A tryptophan on a helix of the target, a DUF2378 family protein from Myxococcota, sits among leucines and phenylalanines in a greasy patch bordered by threonines and arginines. A 63-residue minibinder lays two helices across this site. All the structures here are modelled, so every effect on binding is a prediction, with no measurement behind it.

Target: MVGKTSGATTKDSHAILMEHVGASVVERAMAKVPESERWEYENATSLSWIRCECVEQVYEAVAEEAGMSVEALQRHVVRAGVDRTFGTLWRLLLRFTTDNALITRTPLFYKRAFDTGKLESRMVDEGRAEIVMRGWREISDFHLRGLMLGIQCVLERAGRRNVLMRPTRTRDGVRIEASWTW

Starting binder: MKELRKELQETMLKIMFIVKKIAKKLDPKERDKIEEAFSEIEFPAFLIDLILKRLEEEEEEEQ

The predicted pose of the binder on its target:
């Protein structure tokens, strides 16, 4: 099953790439992305959904051109994206938000980012949650990492510390055990 | 749209401070209930803020 990600998220992350490594680096990297994936990526709109592979290939090309690991690049872009989504006032409000509310609302944010798979989440103990994604067995390591980084960053901005995300691939998708402290 | 977003965010902060003041006067069980109630309001407000952000971006692109 081909997974797709939102064009709005793609445009936001592209702007962060440009700011982080510079427009000339991104331009040179884009020239190395296969034509069909590059075209789909460049022609994304805020209303469209594009193949997740397109985003992954752009990150791989940019990381190579910038001389950094894909993981480091992804971490920066995800953290910057969360920081832009949650301005200073929302970050203050998040610190007052209960664990149950943060965790049970995770599926709503998943649906805004991906059109494939369904995410369910629940608290299992104090400072521990189970997050299950079903219906996207083929999710790449890149996008699984992005998902976990997003959740981790939100928890951190909400004042939780020592956030750990432990994934286990399943027949139908992924099970993630999340834990944190205050 | 920028001013509406500011208004929304400031309103949510005021509600948060009211909830915090009330929570200090409640036993732990009732405190949990009011804090959860605030958290349940917070996410719809955040979704409204995201919509306002998109509208703000559209206004800037038209100009």
């Amino acid at each position: 099953m081909v997974g797709k990600t939102s064009g709005a998220t793609t445009k936001d992350s592209h702007a962060i790439l440009m700011e982080h490594v510079g427009a000339s680096v991104v331009e040179r990297a884009m020239a190395k992305v296969p034509e069909s994936e590059r075209w789909e990526y460049e022609n994304a709109t805020s209303l469209s959904w594009i193949r997740c592979e397109c985003v992954e290939q752009v990150y791989e090309a940019v990381a190579e051109e910038a001389g950094m690991s894909v993981e480091a690049l992804q971490r920066h872009v995800v953290r910057a994206g969360v920081d832009r989504t949650f301005g200073t006032l929302w970050r203050l409000l998040l610190r007052f938000t209960t664990d149950n509310a943060l965790i049970t609302r995770t599926p709503l944010f998943y649906k805004r980012a991906f059109d494939t798979g369904k995410l369910e989440s629940r608290m299992v103990d104090e400072g521990r949650a189970e997050i299950v994604m079903r219906g996207w067995r083929e999710i790449s390591d890149f996008h699984l990492r992005g998902l976990m980084l997003g959740i981790q960053c939100v928890l951190e901005r909400a004042g939780r510390r020592n956030v750990l995300m432990r994934p286990t691939r399943t027949r139908d998708g992924v099970r993630i055990e999340a834990s944190w402290t205050w | 749209m920028k001013e509406l977003r500011k208004e929304l965010q400031e309103t949510m902060l005021k509600i948060m401070f009211i909830v915090k003041k009330i929570a200090k006067k409640l036993d732990p069980k009732e405190r949990d209930k009011i804090e959860e109630a605030f958290s349940e309001i917070e996410f719809p407000a955040f979704l409204i803020d995201l919509i306002l952000k998109r509208l703000e971006e559209e206004e800037e692109e038209e100009q």

That tryptophan is the target's W90. Swaps are always in the binder, and each mutant is built on and compared with the baseline, the best design so far.

Problem: On helix 1, M12 packs against target L93. On helix 2, E36 hydrogen-bonds to target T98 and N100, while E40 and R54 only graze the target. Is M12Y/E36Y/E40W/R54H likely to make the binder stickier?

Solution: No, likely far less sticky. The mutant has no reliable modelled pose. Three new bulky rings may crowd the interface, but no single swap can be blamed.

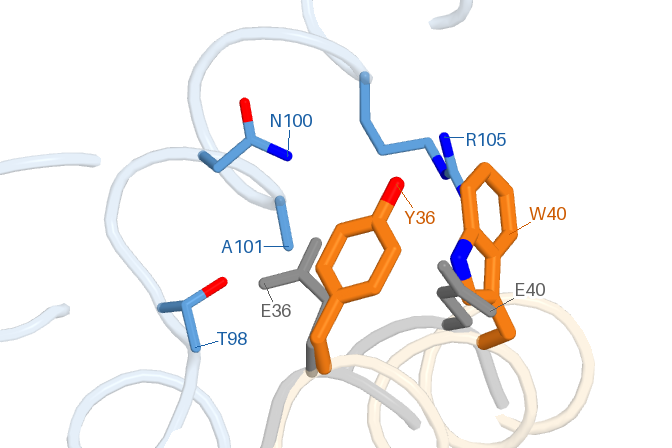
E36Y/E40W laid onto the starting pose near target T98, N100 and R105, with old side chains gray, new ones orange and target residues blue. Only one of the repeated predictions is pictured each time, with dashes for its possible hydrogen bonds; a bond that most other predictions lack is treated as absent in the text.

Problem: F43, on helix 2, nestles among target T97, A101, L102, R105 and F109, while R54 brushes target A8 and D12. Imagine the baseline with F43Y/R54I. How would its affinity compare?

Solution: Predicted affinity is lower, and the pose is uncertain. A hydroxyl may be unwelcome in F43's mostly nonpolar pocket, though R54I could also contribute.

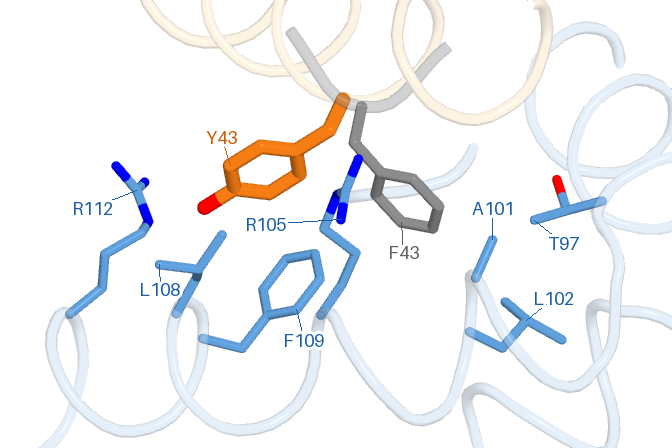
F43Y among target T97, A101, L102, R105 and F109.

Problem: D27 sits in the binder's loop, with no lasting target contact. Briefly: D27S and binding?

Solution: No effect is predicted, so D27 stays. Serine also keeps clear of the target. Binder F43 trades target T97, A101 and L102 for L108, apparently at no cost.

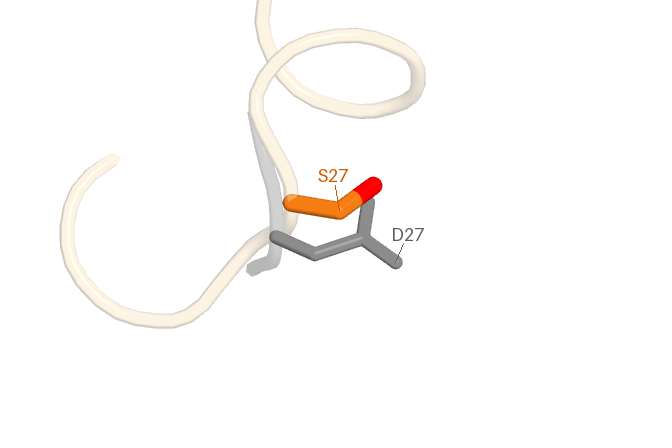
D27S, with no target residue near enough to draw.

Problem: Binder S39 and E42, on helix 2, hydrogen-bond to the target backbone at T98 and L94 respectively. E42 also bonds to target T97 and lies against W90 and L93. M12 meets target L93, and R54 hardly reaches the target. Does M12F/S39D/E42L/R54Q give the target a stronger partner?

Solution: No, a weaker one is predicted, with no dependable pose. Lost hydrogen bonds could be responsible, but the four swaps cannot be separated.

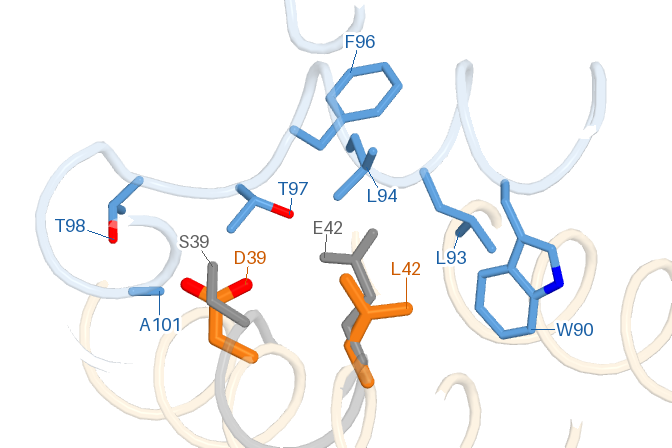
E42L and S39D near target W90, L93, L94, T97 and T98.

Problem: L50, on helix 2, skims target T85 and R112. Is binding diminished in the L50E mutant?

Solution: No, predicted binding is about the same, and L50 stays. The glutamate forms a salt bridge with target R112, while binder E42 loses its backbone bond to target L94. Exposed charge pairs often earn little, because water competes for both partners.

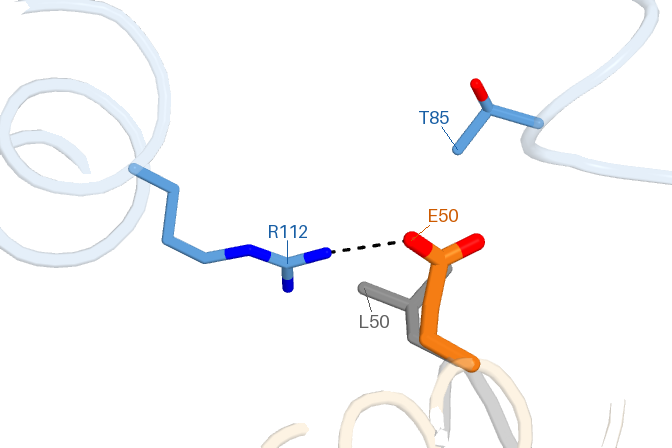
L50E beside target T85 and R112.

Problem: K20, on helix 1, leans on target F96. Is K20Y likely to make the binder stickier?

Solution: No, likely unchanged, so K20 remains. Tyrosine meets the same F96, and binder M12 slips off target L93. Lysine's long carbon chain may already supply enough packing.

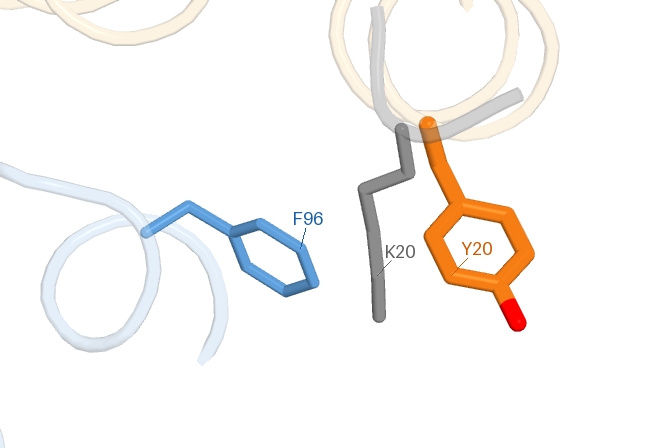
K20Y next to target F96.

Problem: L13, on helix 1, rests against target L92. How would a version differing only by L13I compare?

Solution: Its computed affinity is comparable, and L13 is retained. Isoleucine reaches both target L92 and L93, but one greasy side chain seems as good as the other.

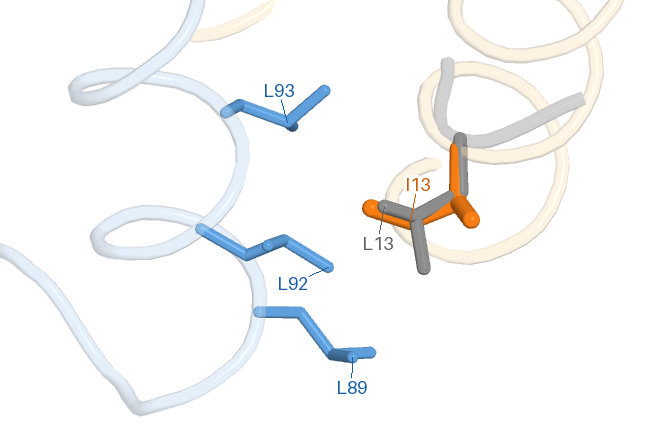
L13I facing target L89, L92 and L93.

Problem: D49, on helix 2, both packs against and hydrogen-bonds to target W90. What does D49N do to binding?

Solution: Essentially nothing in the prediction, so the baseline stands. Asparagine keeps both interactions, suggesting the negative charge is dispensable.

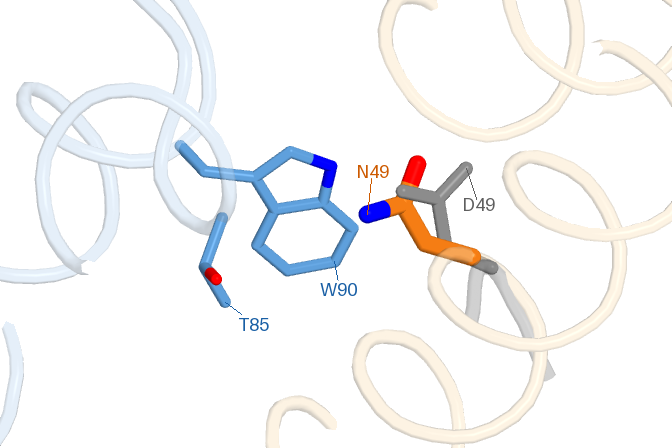
D49N near target T85 and W90.

Problem: Back to binder L13 and its contact with target L92. Does L13E give the target a stronger partner?

Solution: No, a weaker one is expected, and the model settles on no clear pose. Leucine and isoleucine both fit here, so the likely trouble is a charge pressed against the target's leucines.

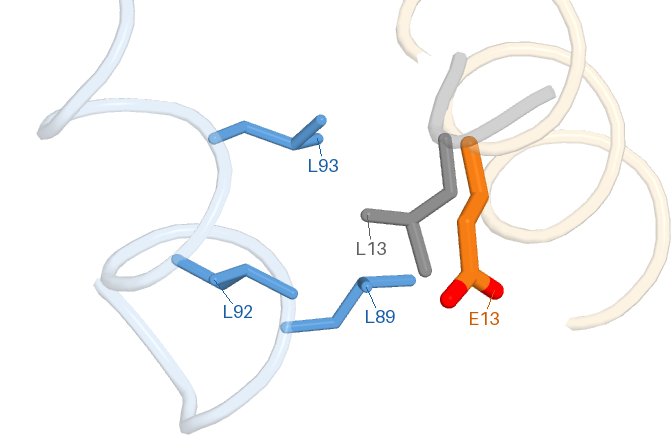
L13E facing target L89, L92 and L93.

Problem: Binder E42 lies against target W90 and L93, hydrogen-bonding to T97 and the L94 backbone. Is binding diminished by E42F?

Solution: No, predicted binding is enhanced, and this becomes the baseline. Phenylalanine gives up the hydrogen bonds but packs against all four residues. Binder L8 and M12 now reach target W90, M12 leaves target L93, and binder L50 meets target R112. A ring probably suits this greasy hollow better than a carboxylate.

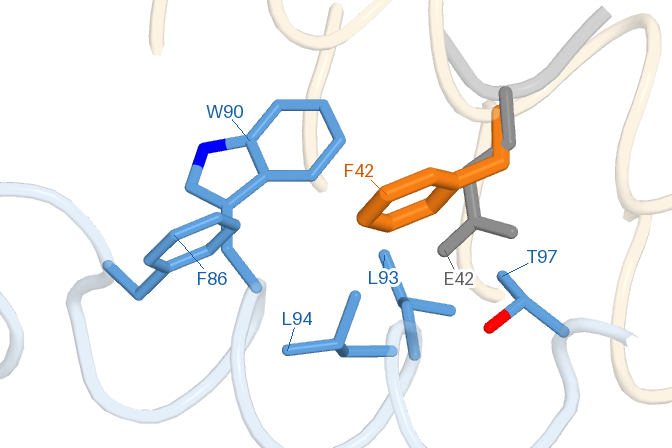
E42F among target F86, W90, L93, L94 and T97.

Problem: R54, late in helix 2, now only grazes the target's L47. Is R54K likely to make the binder stickier?

Solution: No, likely unchanged, and R54 stays. Lysine keeps the charge and merely brushes target S46 and L47, so little seems to be at stake.

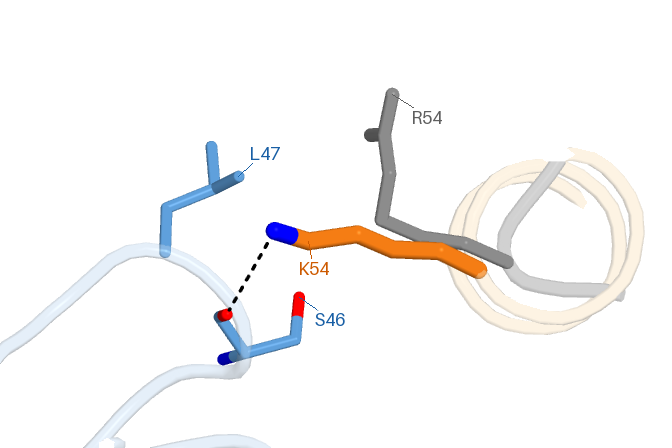
R54K near target S46 and L47.

Problem: M16, on helix 1, touches target L93 and F96, while D32, on helix 2, has no stable partner. Imagine the baseline with M16Y/D32Y. How would its affinity compare?

Solution: Predicted affinity is higher, and both swaps are carried forward. Y16 keeps methionine's partners, Y32 settles against target T98, and binder M12 regains target L93. The rings plausibly cover more surface, though either could account for the gain.

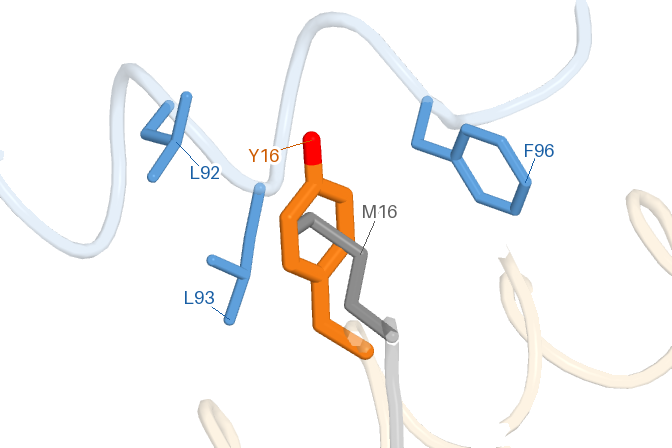
M16Y beside target L92, L93 and F96.

Problem: Binder F42 packs against target W90, L93, L94 and T97. Briefly: F42Q and binding?

Solution: It greatly impairs predicted binding. Glutamine makes the same contacts as the original glutamate, while binder L8 loses target W90 and binder S39 stops packing against target T97. Hydrogen bonds seem a poor substitute for the ring here, even without a charge.

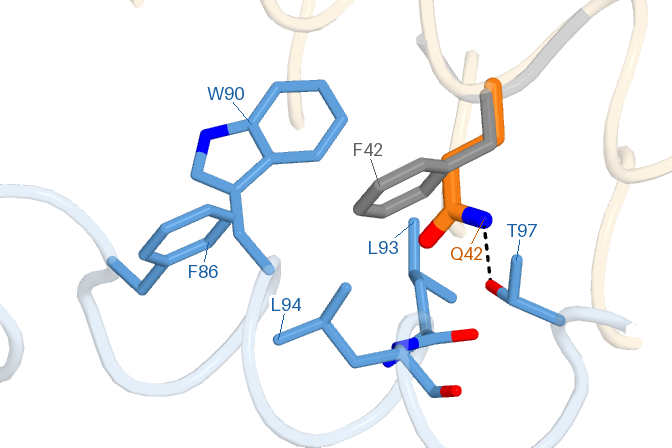
F42Q among target F86, W90, L93, L94 and T97.

Problem: E35, on helix 2, rests on target F96. Does E35R give the target a stronger partner?

Solution: Yes, a stronger one is predicted, and R35 joins the baseline. Arginine packs against target F96 and T98 and hydrogen-bonds to the backbone of F96 and T97. Unlike a carboxylate, it can donate to backbone carbonyls, which apparently outweighs the like charge of nearby target R160.

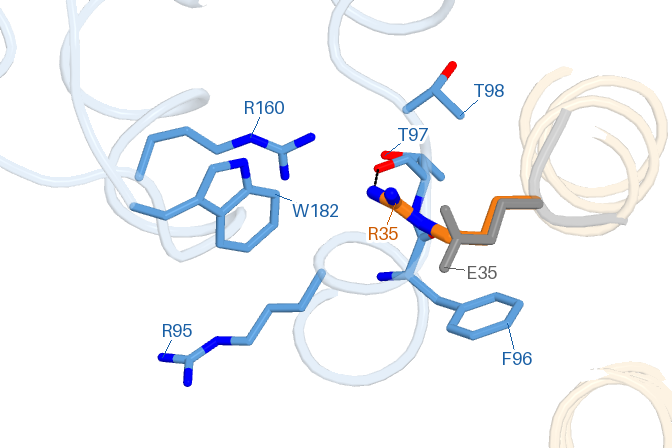
E35R near target F96, T97, T98 and R160.

Problem: A45, on helix 2, sets its methyl group against target W90. Is binding diminished in the A45G mutant?

Solution: Yes, sharply so in the prediction, with no trustworthy pose. Glycine removes the methyl and tends to loosen helices, and either effect could matter.

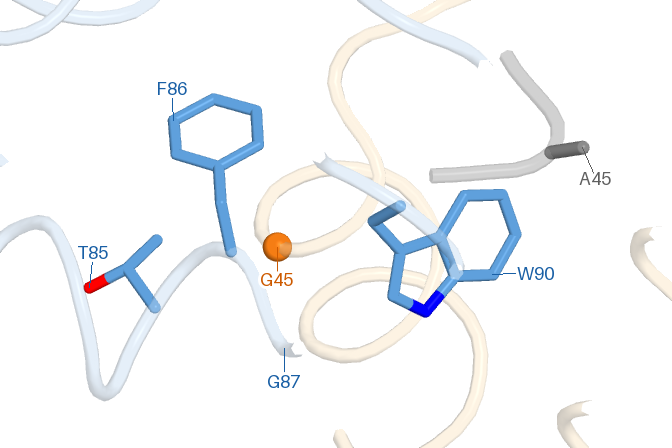
A45G laid onto the baseline's pose near target T85, F86, G87 and W90.

Problem: On helix 1, Q9 touches target L89 and W90. On helix 2, F38 packs against target L93, F96 and T97, D49 bonds to target W90, and E57 sits near the like-charged target D12. Is Q9N/F38Y/D49N/E57K likely to make the binder stickier?

Solution: Yes, likely stickier, and all four swaps enter the baseline. N9 hydrogen-bonds to target W90, while N49 now only packs there. Y38 bonds to the target's L93 backbone, and K57 turns a repulsion into a salt bridge with target D12. Binder M12 and F43 lose target L93 and L94, respectively. D49N alone was neutral earlier, which hints at the other three without singling one out.

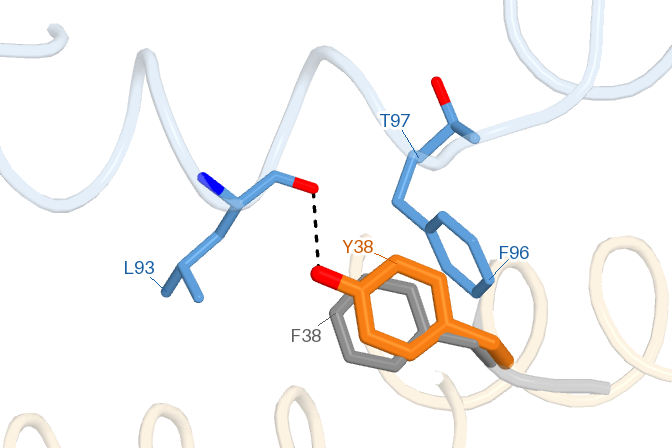
F38Y beside target L93, F96 and T97.

Problem: E40, on helix 2, only just reaches target R105. How would a version differing only by E40D compare?

Solution: Predicted affinity is roughly unchanged, so E40 stays. Aspartate forms a salt bridge with target R105, binder E36 bonds to target N100, and binder L47 meets target R112. These added contacts do not explain the flat result.

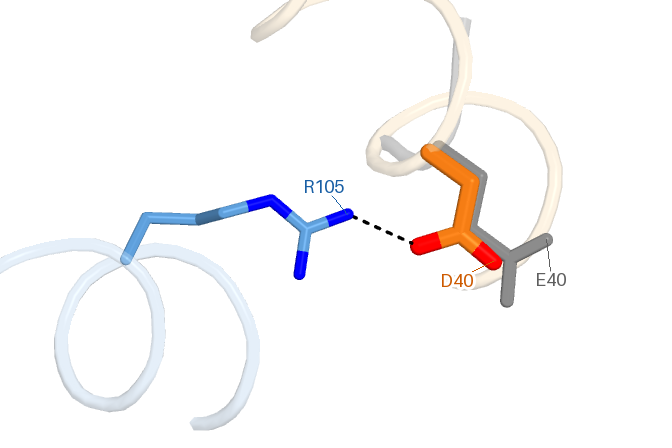
E40D next to target R105.

The best design overall carries Q9N/M16Y/D32Y/E35R/F38Y/E42F/D49N/E57K. It has a confidently modelled interface and is predicted to bind far better than the start.

Final binder: MKELRKELNETMLKIYFIVKKIAKKLDPKERYKIREAYSEIFFPAFLINLILKRLEKEEEEEQ

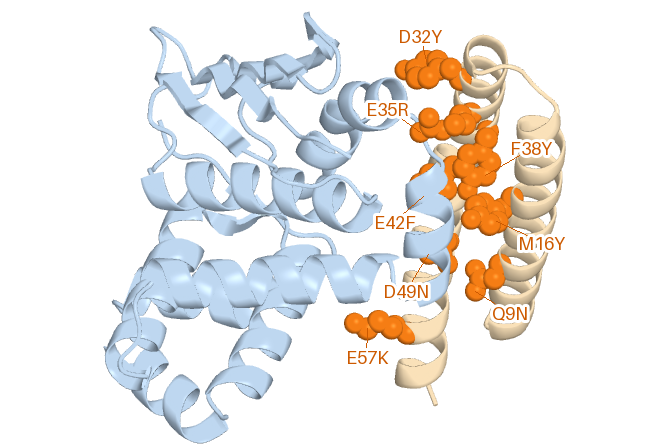
The final complex, with the target pale blue, the binder pale orange and side chains that differ from the start as orange spheres.

So what does this target want? The predictions favor a nonpolar core around its W90, with a phenylalanine at binder position 42, an alanine at 45 and a greasy side chain at 13. Binder F43 and F46 extend that core toward target F109, though F43 was never swapped alone and F46 was never swapped.

Around the target's L93 to T98 stretch, they favor side chains that both pack and bond to the backbone, most clearly the binder's R35. The binder's tyrosines at 16, 32 and 38, asparagine at 9 and lysine at 57 are supported only as parts of groups.

The models argue against glutamate at binder position 13, glutamate or glutamine at 42, and glycine at 45. New salt bridges to target R105 or R112 bring no predicted gain on their own.